Client: How does an antibody get a grip on a mostly helical surface where oily side chains lie among charged ones? The target is a UPF0033 domain-containing protein from Alphaproteobacteria, possibly just one domain of it.

Target sequence: MIEEHDFIGLKCPLPVLKAKRVLKNLIKGKKVTFISDDPASPIDFTHFSENEGYEISIKSTSKGIHYFTMYKNET

Starting antibody Fv: VH: EVQLVESGGGLVQPGRSLRLSCTTSGFTFSDYLISWFRQAPGKGLEWVGFIWPKFKGNTAEYAAFVKGRFTISRDDSRSIAYLQMTSLKPEDTAVYYCSRIGYYDLYPDYWGQGTLVTVSS VL: DILMTQTPLSLSVTPGQPASISCKSSQSFLERYGFEELYWYLQKPGQSPQLLIYEVSNRFSGVPERFSGSGSGTDFTLKIRRVEAEDVGVYYCMQSNLVPYTFGQGTKVEIK

Co-folded model of the target and the binder:
């Protein structure tokens, strides 16, 4: 099961800030999905994942809804 | 070690302009917001505004009382932030602080020592 | 704008005794998927503010264990278990959930 967090309506950097707090306690290898409609979120989440070493998969709809699935490899 | 140092304060007449500098060291400046706060003599802390980090386009946000009179900017090559103040009023008299804010944390963690601006005839 | 109201505004404490400071917000910060953006700062006499507590209850690096934060919704508390002489100054709560960032009025803590 992939845990989901709905951040639709939040503006940058709140979606990625809230995601950081969720990910802080995440068990390594477990996946979580964050949902945002902020146009800045793909940049924010990509930048955050690179800085903090998370794997990230991004899916976006034609209506501007972004799904960020993230996890950290077991190391 | 993280350091921020404000400079450029002084005594100015109402209606005049002044530019404050926030000189920083000990961290990757381009990754941080720089925020300005002020404290009138004997009063509490008040947020003035901040400037977003480089990867967000270096735009700034301001408190309502600024009303277009102040401009926050940054020079990432020199690790310096600026507060350009114009149309100064006596109520702008305060110690001005700069502080850094992590983009993913949104709180001031380290502060400078402050620079006094006095607006008086 | 979110109004932050601190009580008391002044507090005189015998050394070694506890102190408690309340901070109330005009709007709830309760979030389904995150923590409240509520922080505590200390401004010692003649100094700039320094961060004590971030995200309601987490001590910042180097902050003694005698400091603790708690609360949720609109009601937040900073406690000092055993006040020491070095704890003198003005304590502020701050929120960064919404721009503009706002502070409480400050609580002056003194040793009597």
């Amino acid at each position: 099961m992939i845990e989901e967090h709905d951040f639709i309506g939040l503006k940058c950097p709140l979606p990625v800030l809230k995601a950081k707090r969720v990910l802080k306690n995440l068990i390594k290898g477990k996946k979580v999905t964050f949902i945002s409609d902020d146009p800045a979120s793909p940049i924010d989440f990509t930048h955050f994942s690179e800085n903090e070493g998370y794997e990230i998969s991004i899916k976006s709809t034609s209506k501007g809804i972004h799904y960020f699935t993230m996890y950290k490899n077991e190391t | 070690e993280v350091q921020l140092v404000e400079s450029g304060g002084g005594l100015v007449q109402p209606g005049r302009s002044l530019r404050l500098s926030c000189t920083t060291s000990g961290f990757t400046f381009s990754d941080y917001l720089i925020s300005w706060f002020r404290q009138a003599p004997g009063k509490g802390l008040e947020w003035v505004g901040f400037i977003w980090p480089k990867f967000k386009g270096n735009t700034a946000e301001y408190a309502a009382f600024v009303k277009g009179r102040f401009t926050i900017s940054r020079d990432d090559s020199r690790s310096i932030a600026y507060l350009q103040m114009t149309s100064l009023k006596p109520e702008d008299t305060a110690v001005y602080y700069c502080s850094r804010i992590g983009y993913y944390d949104l709180y001031p963690d380290y502060w400078g020592q402050g620079t006094l601006v006095t607006v008086s005839s | 704008d979110i109004l932050m109201t601190q009580t008391p505004l002044s507090l005189s404490v015998t050394p070694g005794q506890p102190a408690s400071i309340s901070c109330k917000s005009s709007q709830s910060f309760l979030e389904r998927y995150g923590f409240e953006e509520l922080y505590w700062y200390l401004q010692k006499p003649g100094q700039s503010p320094q961060l004590l507590i971030y995200e309601v209850s987490n001590r910042f690096s180097g902050v003694p264990e005698r400091f603790s934060g708690s609360g949720s919704g609109t009601d937040f508390t900073l406690k000092i278990r055993r006040v020491e002489a070095e704890d003198v100054g003005v304590y502020y709560c701050m929120q960064s959930n919404l721009v503009p960032y706002t502070f409480g009025q400050g609580t002056k803590v003194e040793i009597k």

Consultant: It has to cover the oily parts without stranding charges away from water. Every structure and outcome here is a computed prediction, not an assay result. H: and L: mark the antibody's heavy and light chains, unprefixed residues are the target's, and numbering is sequential along each chain. The starting design has no reliable pose, and each round builds on, and is compared with, the best design so far.

Client: What does L:F35L/L:L98E do, in CDR-L1 and CDR-L3?

Consultant: Predicted binding is improved, and both substitutions carry forward. A credible pose emerges, with L:Leu35 against Leu17, Lys18 and Arg21, while L:Glu98 makes no lasting contact. A flexible leucine may suit Leu17 and the hydrocarbon stems of those basic residues, though the credit belongs to the pair.

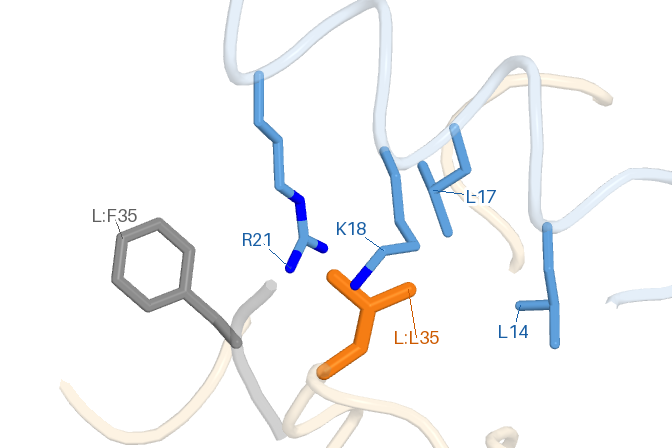
L:F35L near Leu14, Leu17, Lys18 and Arg21, with the old binder laid onto the new pose; old side chains are gray, new ones orange and target residues blue. Only one of the repeated predictions is pictured each time, with dashes for its possible hydrogen bonds; the text goes by what most predictions agree on, which may be fewer bonds.

Client: And H:Y103K/L:E55Q, in CDR-H3 and CDR-L2?

Consultant: Predicted binding is reduced. H:Tyr103 lies against Pro13 and Asp44, hydrogen-bonding to the latter, and L:Glu55 forms a salt bridge with Arg21. The variant has no dependable pose. Lysine lacks the flat ring and glutamine the negative charge, so either could be responsible.

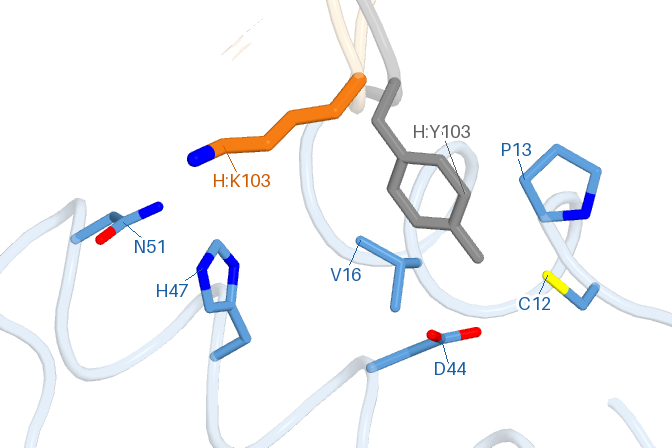
H:Y103K near Pro13, Val16 and Asp44.

Client: How about H:Y104E/L:Y33D, in CDR-H3 and CDR-L1?

Consultant: Predicted binding is much weaker. H:Tyr104 nestles among Val16, His47 and Phe48, hydrogen-bonding to His47 and the backbones of Asp44 and Phe48, while its own backbone bonds to Lys20. L:Tyr33 covers Leu14. With acids replacing both rings, no convincing pose remains, plausibly because charges make poor covers for oily surfaces.

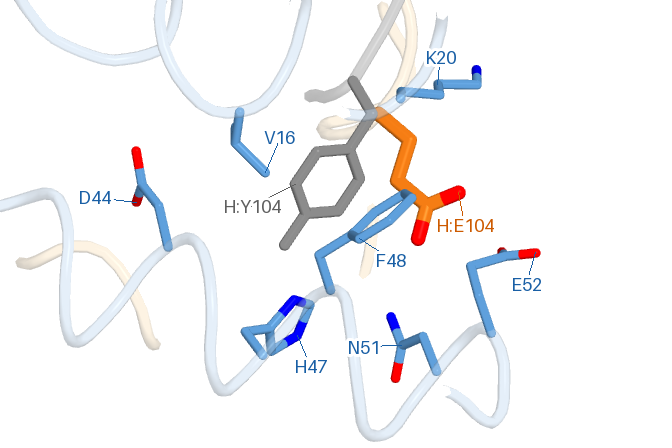
H:Y104E overlaid on the earlier pose, near Val16, Lys20, His47 and Phe48.

Client: What happens with L:Y33Q/L:L35Q?

Consultant: It comes out behind in the prediction, with an uncertain pose. The original residues cover Leu14, Leu17 and parts of Lys18 and Arg21. Glutamine is uncharged but polar, so this stretch of CDR-L1 probably needs hydrophobic character in at least one of these positions.

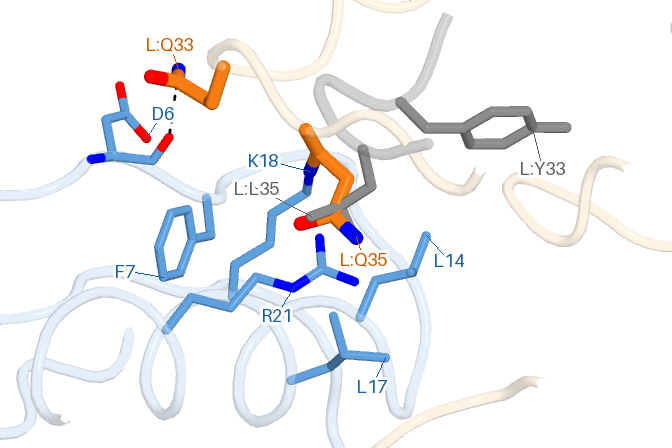
L:Y33Q/L:L35Q near Leu14, Leu17, Lys18 and Arg21.

Client: Next is H:W52Y/H:P108A, in CDR-H2 and CDR-H3.

Consultant: This is predicted to boost binding and becomes the best design so far. H:Trp52 grazes Pro13, and its smaller replacement grazes Cys12. Neither proline nor alanine at H:108 holds a contact. Elsewhere, L:Glu37 now rests against Leu17. The loops may settle differently, but neither substitution is tested alone.

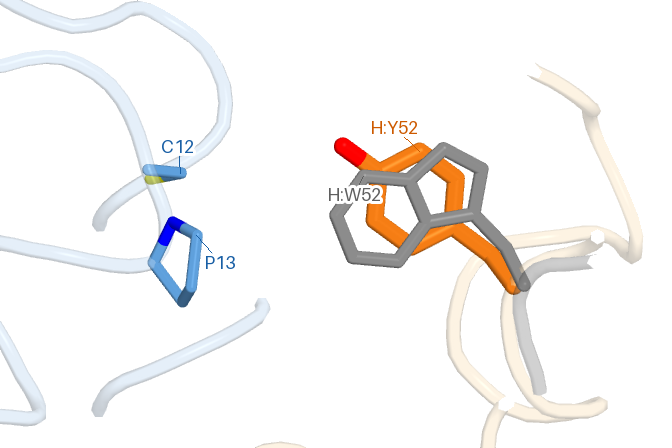
H:W52Y near Cys12 and Pro13.

Client: What about H:L33I, in CDR-H1?

Consultant: Predicted binding is stronger, so isoleucine stays. Neither side chain steadily touches the target, and the contacts leave the gain unexplained. Branching closer to the backbone might help support the neighboring loops.

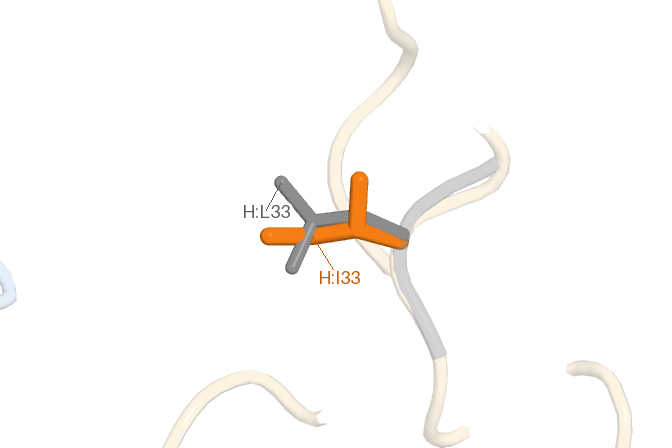
H:L33I, with no target residue close enough to be drawn.

Client: How does H:F55H fare, in CDR-H2?

Consultant: It is predicted to diminish binding. H:Phe55 leans on Ile43 and His47. Histidine keeps His47 and hydrogen-bonds to Asp44, but lets go of Ile43. H:Tyr104 also loses its bonds to Lys20 and the Phe48 backbone, although H:Asp105 gains a salt bridge with Lys20 and L:Leu35 reaches Leu17. A nonpolar ring seems to suit this spot better.

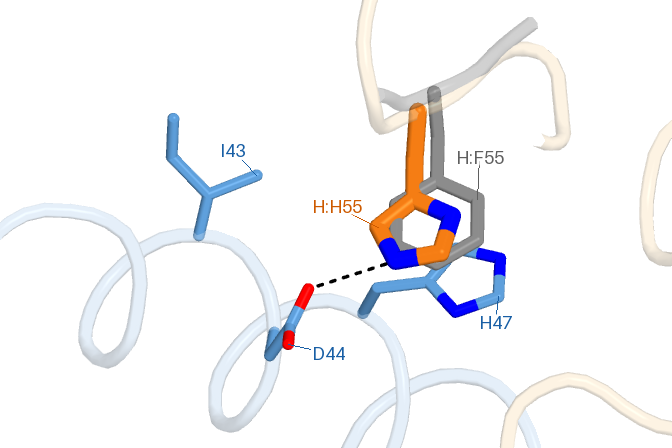
H:F55H near Ile43, Asp44 and His47.

Client: And H:F55L/L:Y33Q?

Consultant: Predicted binding is sharply reduced, and no trustworthy pose is found. Leucine is oily but lacks the flat face that H:Phe55 offers Ile43 and His47. Glutamine replaces L:Tyr33, which covers Leu14 and by now bonds to Lys18 through its backbone. Losing either ring could matter.

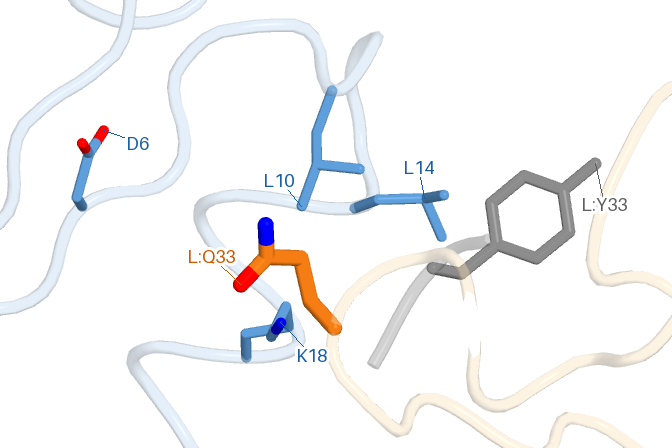
L:Y33Q overlaid on the earlier pose, near Leu10, Leu14 and Lys18.

Client: What comes of H:Y103N/H:Y104T?

Consultant: It comes out far behind in the prediction, without a well-defined pose. Asparagine and threonine can still hydrogen-bond, but are probably too small to replace tyrosines that together cover Pro13, Val16, Asp44, His47 and Phe48.

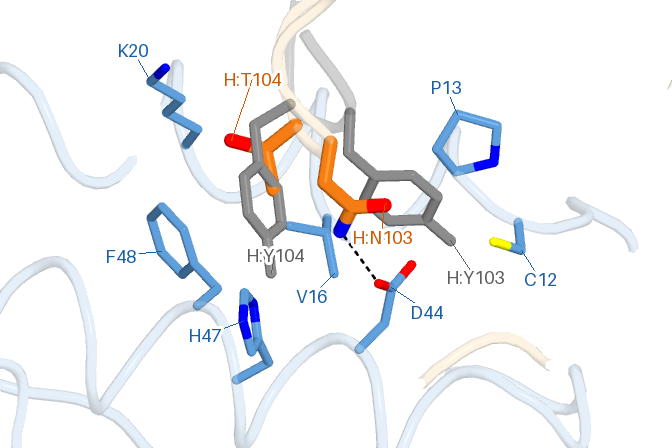
H:Y103N/H:Y104T near Pro13, Val16, Asp44, His47 and Phe48.

Client: What about H:Y103F alone?

Consultant: That is predicted to weaken binding. The ring still meets Pro13 and Asp44, and adds Cys12, but the hydrogen bond to Asp44 disappears. Next door, H:Tyr104 exchanges its backbone bond to Lys20 for simple packing. Since only a hydroxyl is removed, this is good evidence that the group contributes, probably by pairing with the acid.

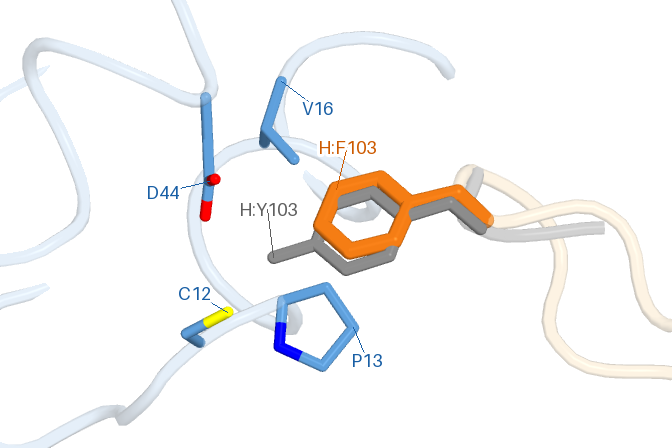
H:Y103F near Cys12, Pro13, Val16 and Asp44.

Client: And H:Y104D by itself?

Consultant: Predicted binding is greatly reduced, and the pose becomes unreliable. This single substitution shows how much depends on H:Tyr104. Like glutamate and threonine, aspartate presumably cannot fill the space among Val16, His47 and Phe48 while reaching tyrosine's hydrogen-bond partners.

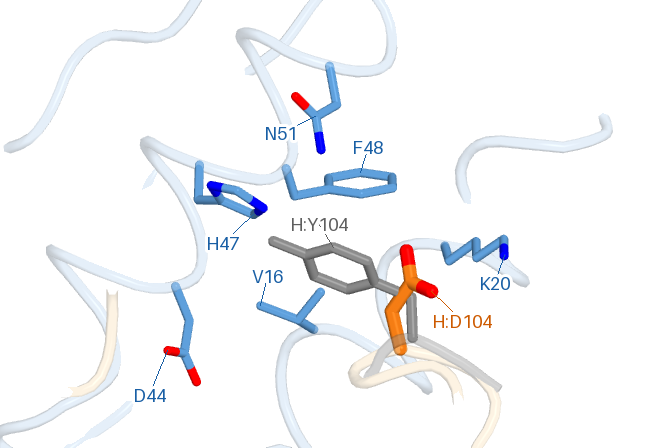
H:Y104D near Val16, Lys20, Asp44, His47 and Phe48.

Client: What if the round is H:Y103F/L:R32K?

Consultant: Predicted binding is weaker. In CDR-L1, lysine merely brushes Leu10, as arginine does. H:Phe103 again lacks the bond to Asp44, H:Tyr104 loses its bond to Lys20, and added packing between L:Glu55 and Arg21 does not compensate. The missing hydroxyl could account for the result.

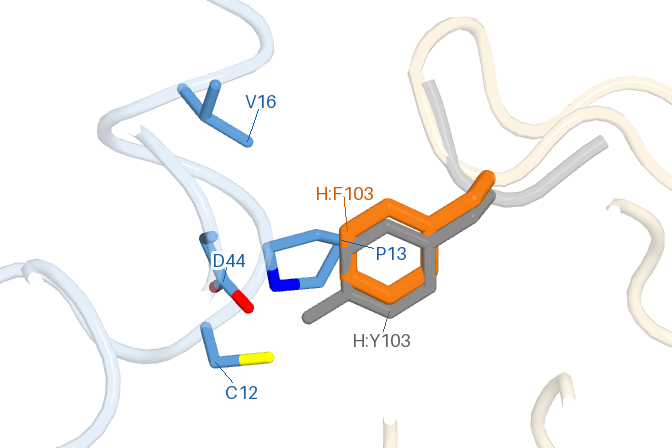
H:Y103F near Cys12, Pro13 and Asp44.

Client: And H:Y103F/L:L35I?

Consultant: This pair comes out behind in the prediction. Isoleucine touches Leu14 and Lys18, just as L:Leu35 does at this stage. The Asp44 bond is missing, as are the backbone bonds from H:Tyr104 to Lys20 and L:Tyr33 to Lys18, though H:Asp105 pairs with Lys20. Because H:Y103F alone is unfavorable, this says little against isoleucine.

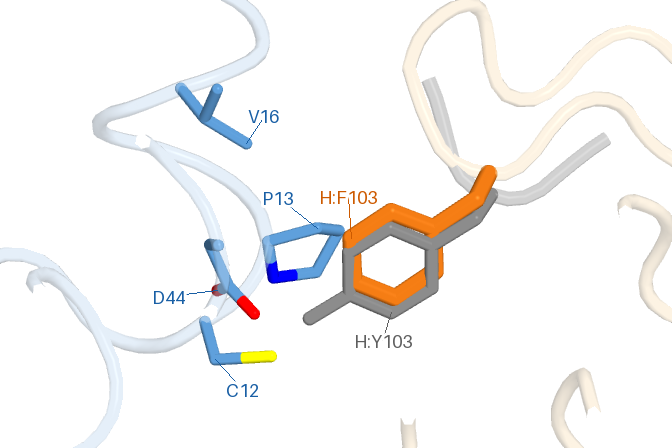
H:Y103F beside Pro13, Val16 and Asp44.

Client: How does L:G34D/L:E36S do, in CDR-L1?

Consultant: Predicted binding is essentially unchanged, so neither is kept. L:Gly34 only skims Lys18, whereas aspartate bonds to it through the backbone. Serine gives up the faint contact of L:Glu36 with Arg21. L:Tyr33 shifts from Leu14 to Asp6 and Phe7, and Lys20 trades H:Tyr104 for H:Asp105. Gains and losses appear to cancel.

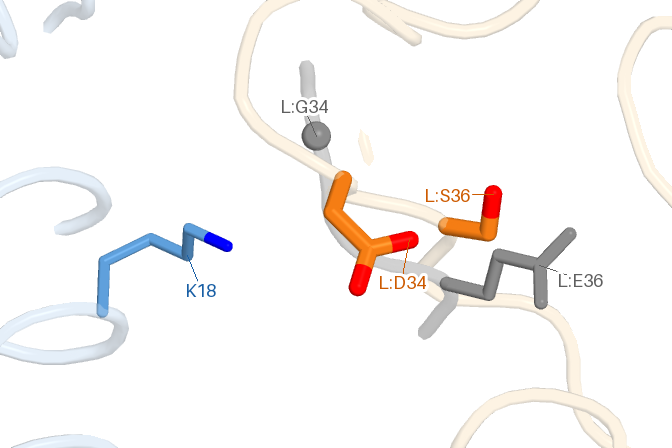
L:G34D/L:E36S near Lys18.

Client: What of H:F55W/L:G34N?

Consultant: Predicted binding is reduced. Tryptophan keeps Ile43 and His47, reaches Asp44 and hydrogen-bonds to His47, while L:Asn34 makes a backbone bond to Lys18. Lys20 again switches partners, as it does without penalty in the previous round. The contacts look richer and do not explain the decline, and either substitution could be the cause.

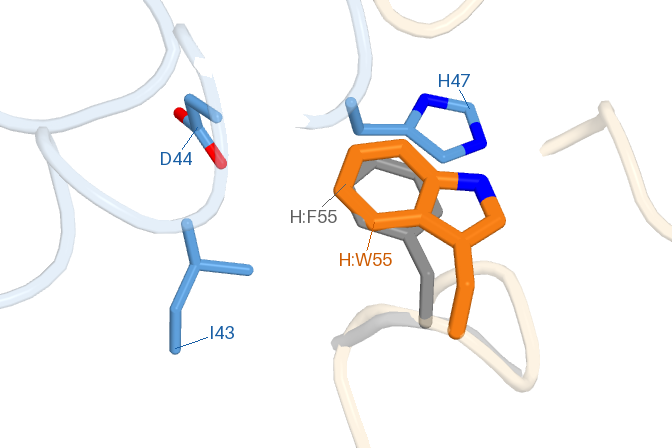
H:F55W near Ile43, Asp44 and His47.

Client: And H:F55Y alone?

Consultant: It is predicted to weaken binding substantially. Tyrosine preserves the packing on Ile43 and His47 and adds a hydrogen bond to His47. Elsewhere, L:Leu35 moves from Leu14 to Leu17, and the Lys20 switch recurs. The size of the loss is hard to read from these contacts. Histidine, tryptophan and tyrosine all bring a polar group here, which may cost more to remove from water than its new bond repays.

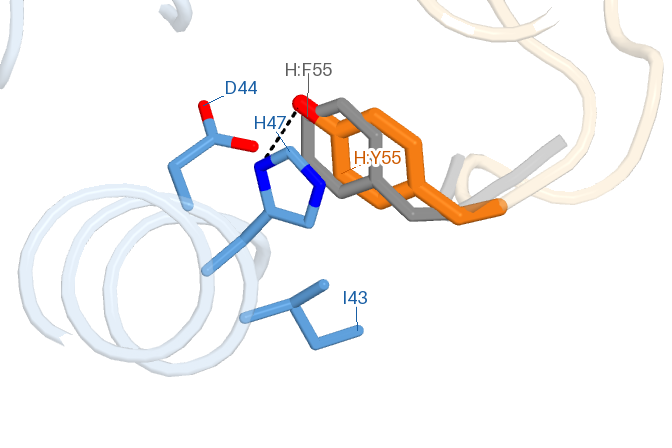
H:F55Y near Ile43, Asp44 and His47.

Client: What does L:Y33F/L:L38I do, in CDR-L1?

Consultant: It comes out ahead in the prediction, and both are kept. L:Phe33 retains the packing on Leu14 and the backbone bond to Lys18, neither of which needs a hydroxyl. Neither residue at L:38 has a stable target contact. A more hydrophobic ring may suit Leu14, or isoleucine may steady the loop, but the two effects cannot be separated.

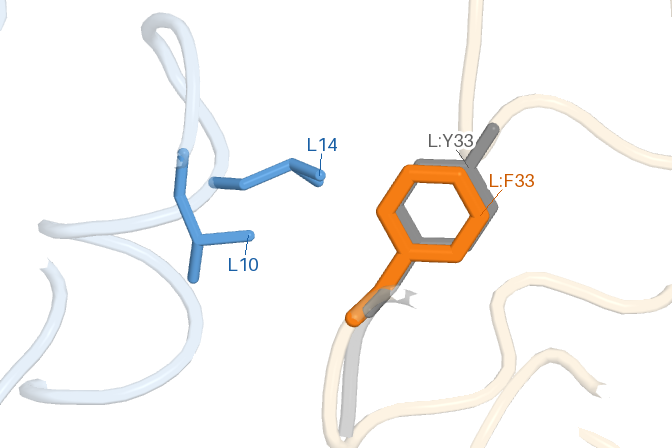
L:Y33F near Leu10 and Leu14.

Client: Which design is best overall?

Consultant: The one carrying H:L33I/H:W52Y/H:P108A and L:Y33F/L:F35L/L:L38I/L:L98E. Its predicted binding is far stronger than the starting design's, and its modelled interface is moderately confident.

Final sequence: VH: EVQLVESGGGLVQPGRSLRLSCTTSGFTFSDYIISWFRQAPGKGLEWVGFIYPKFKGNTAEYAAFVKGRFTISRDDSRSIAYLQMTSLKPEDTAVYYCSRIGYYDLYADYWGQGTLVTVSS VL: DILMTQTPLSLSVTPGQPASISCKSSQSFLERFGLEEIYWYLQKPGQSPQLLIYEVSNRFSGVPERFSGSGSGTDFTLKIRRVEAEDVGVYYCMQSNEVPYTFGQGTKVEIK

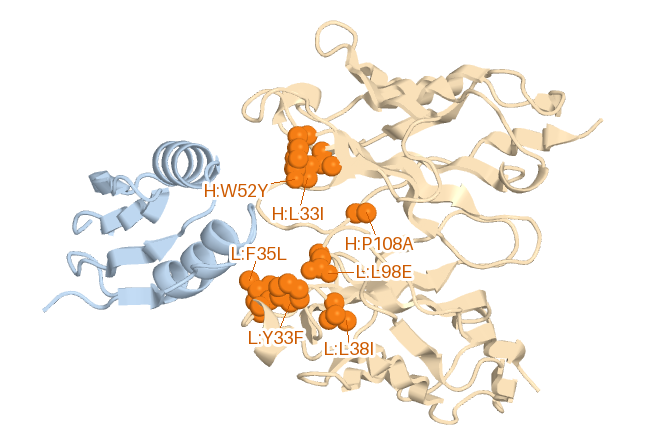
The whole final complex, with the target pale blue, the binder pale orange and side chains that differ from the start as orange spheres.

Client: So what does this target want from a binder?

Consultant: The predictions favor tyrosines at the center: H:Tyr104 among Val16, His47 and Phe48, and H:Tyr103 on Pro13 with its hydroxyl bonded to Asp44. Around them they favor nonpolar side chains: H:Phe55 on Ile43 and His47, L:Phe33 on Leu14, and L:Leu35 on Leu17 and Lys18. H:Leu106 also covers Pro13 and Leu17, though it is never varied.

The final model pairs opposite charges too: H:Lys56 with Asp44, H:Asp105 with Lys20, and L:Glu37 and L:Glu55 with Arg21. Their individual worth is untested. Conservative substitutions away from direct contact, such as H:L33I, can also help.

The predictions argue against small polar or charged replacements for the contacting rings, against removing the hydroxyl at H:103, and against adding polar groups at H:55, even when they make a new hydrogen bond.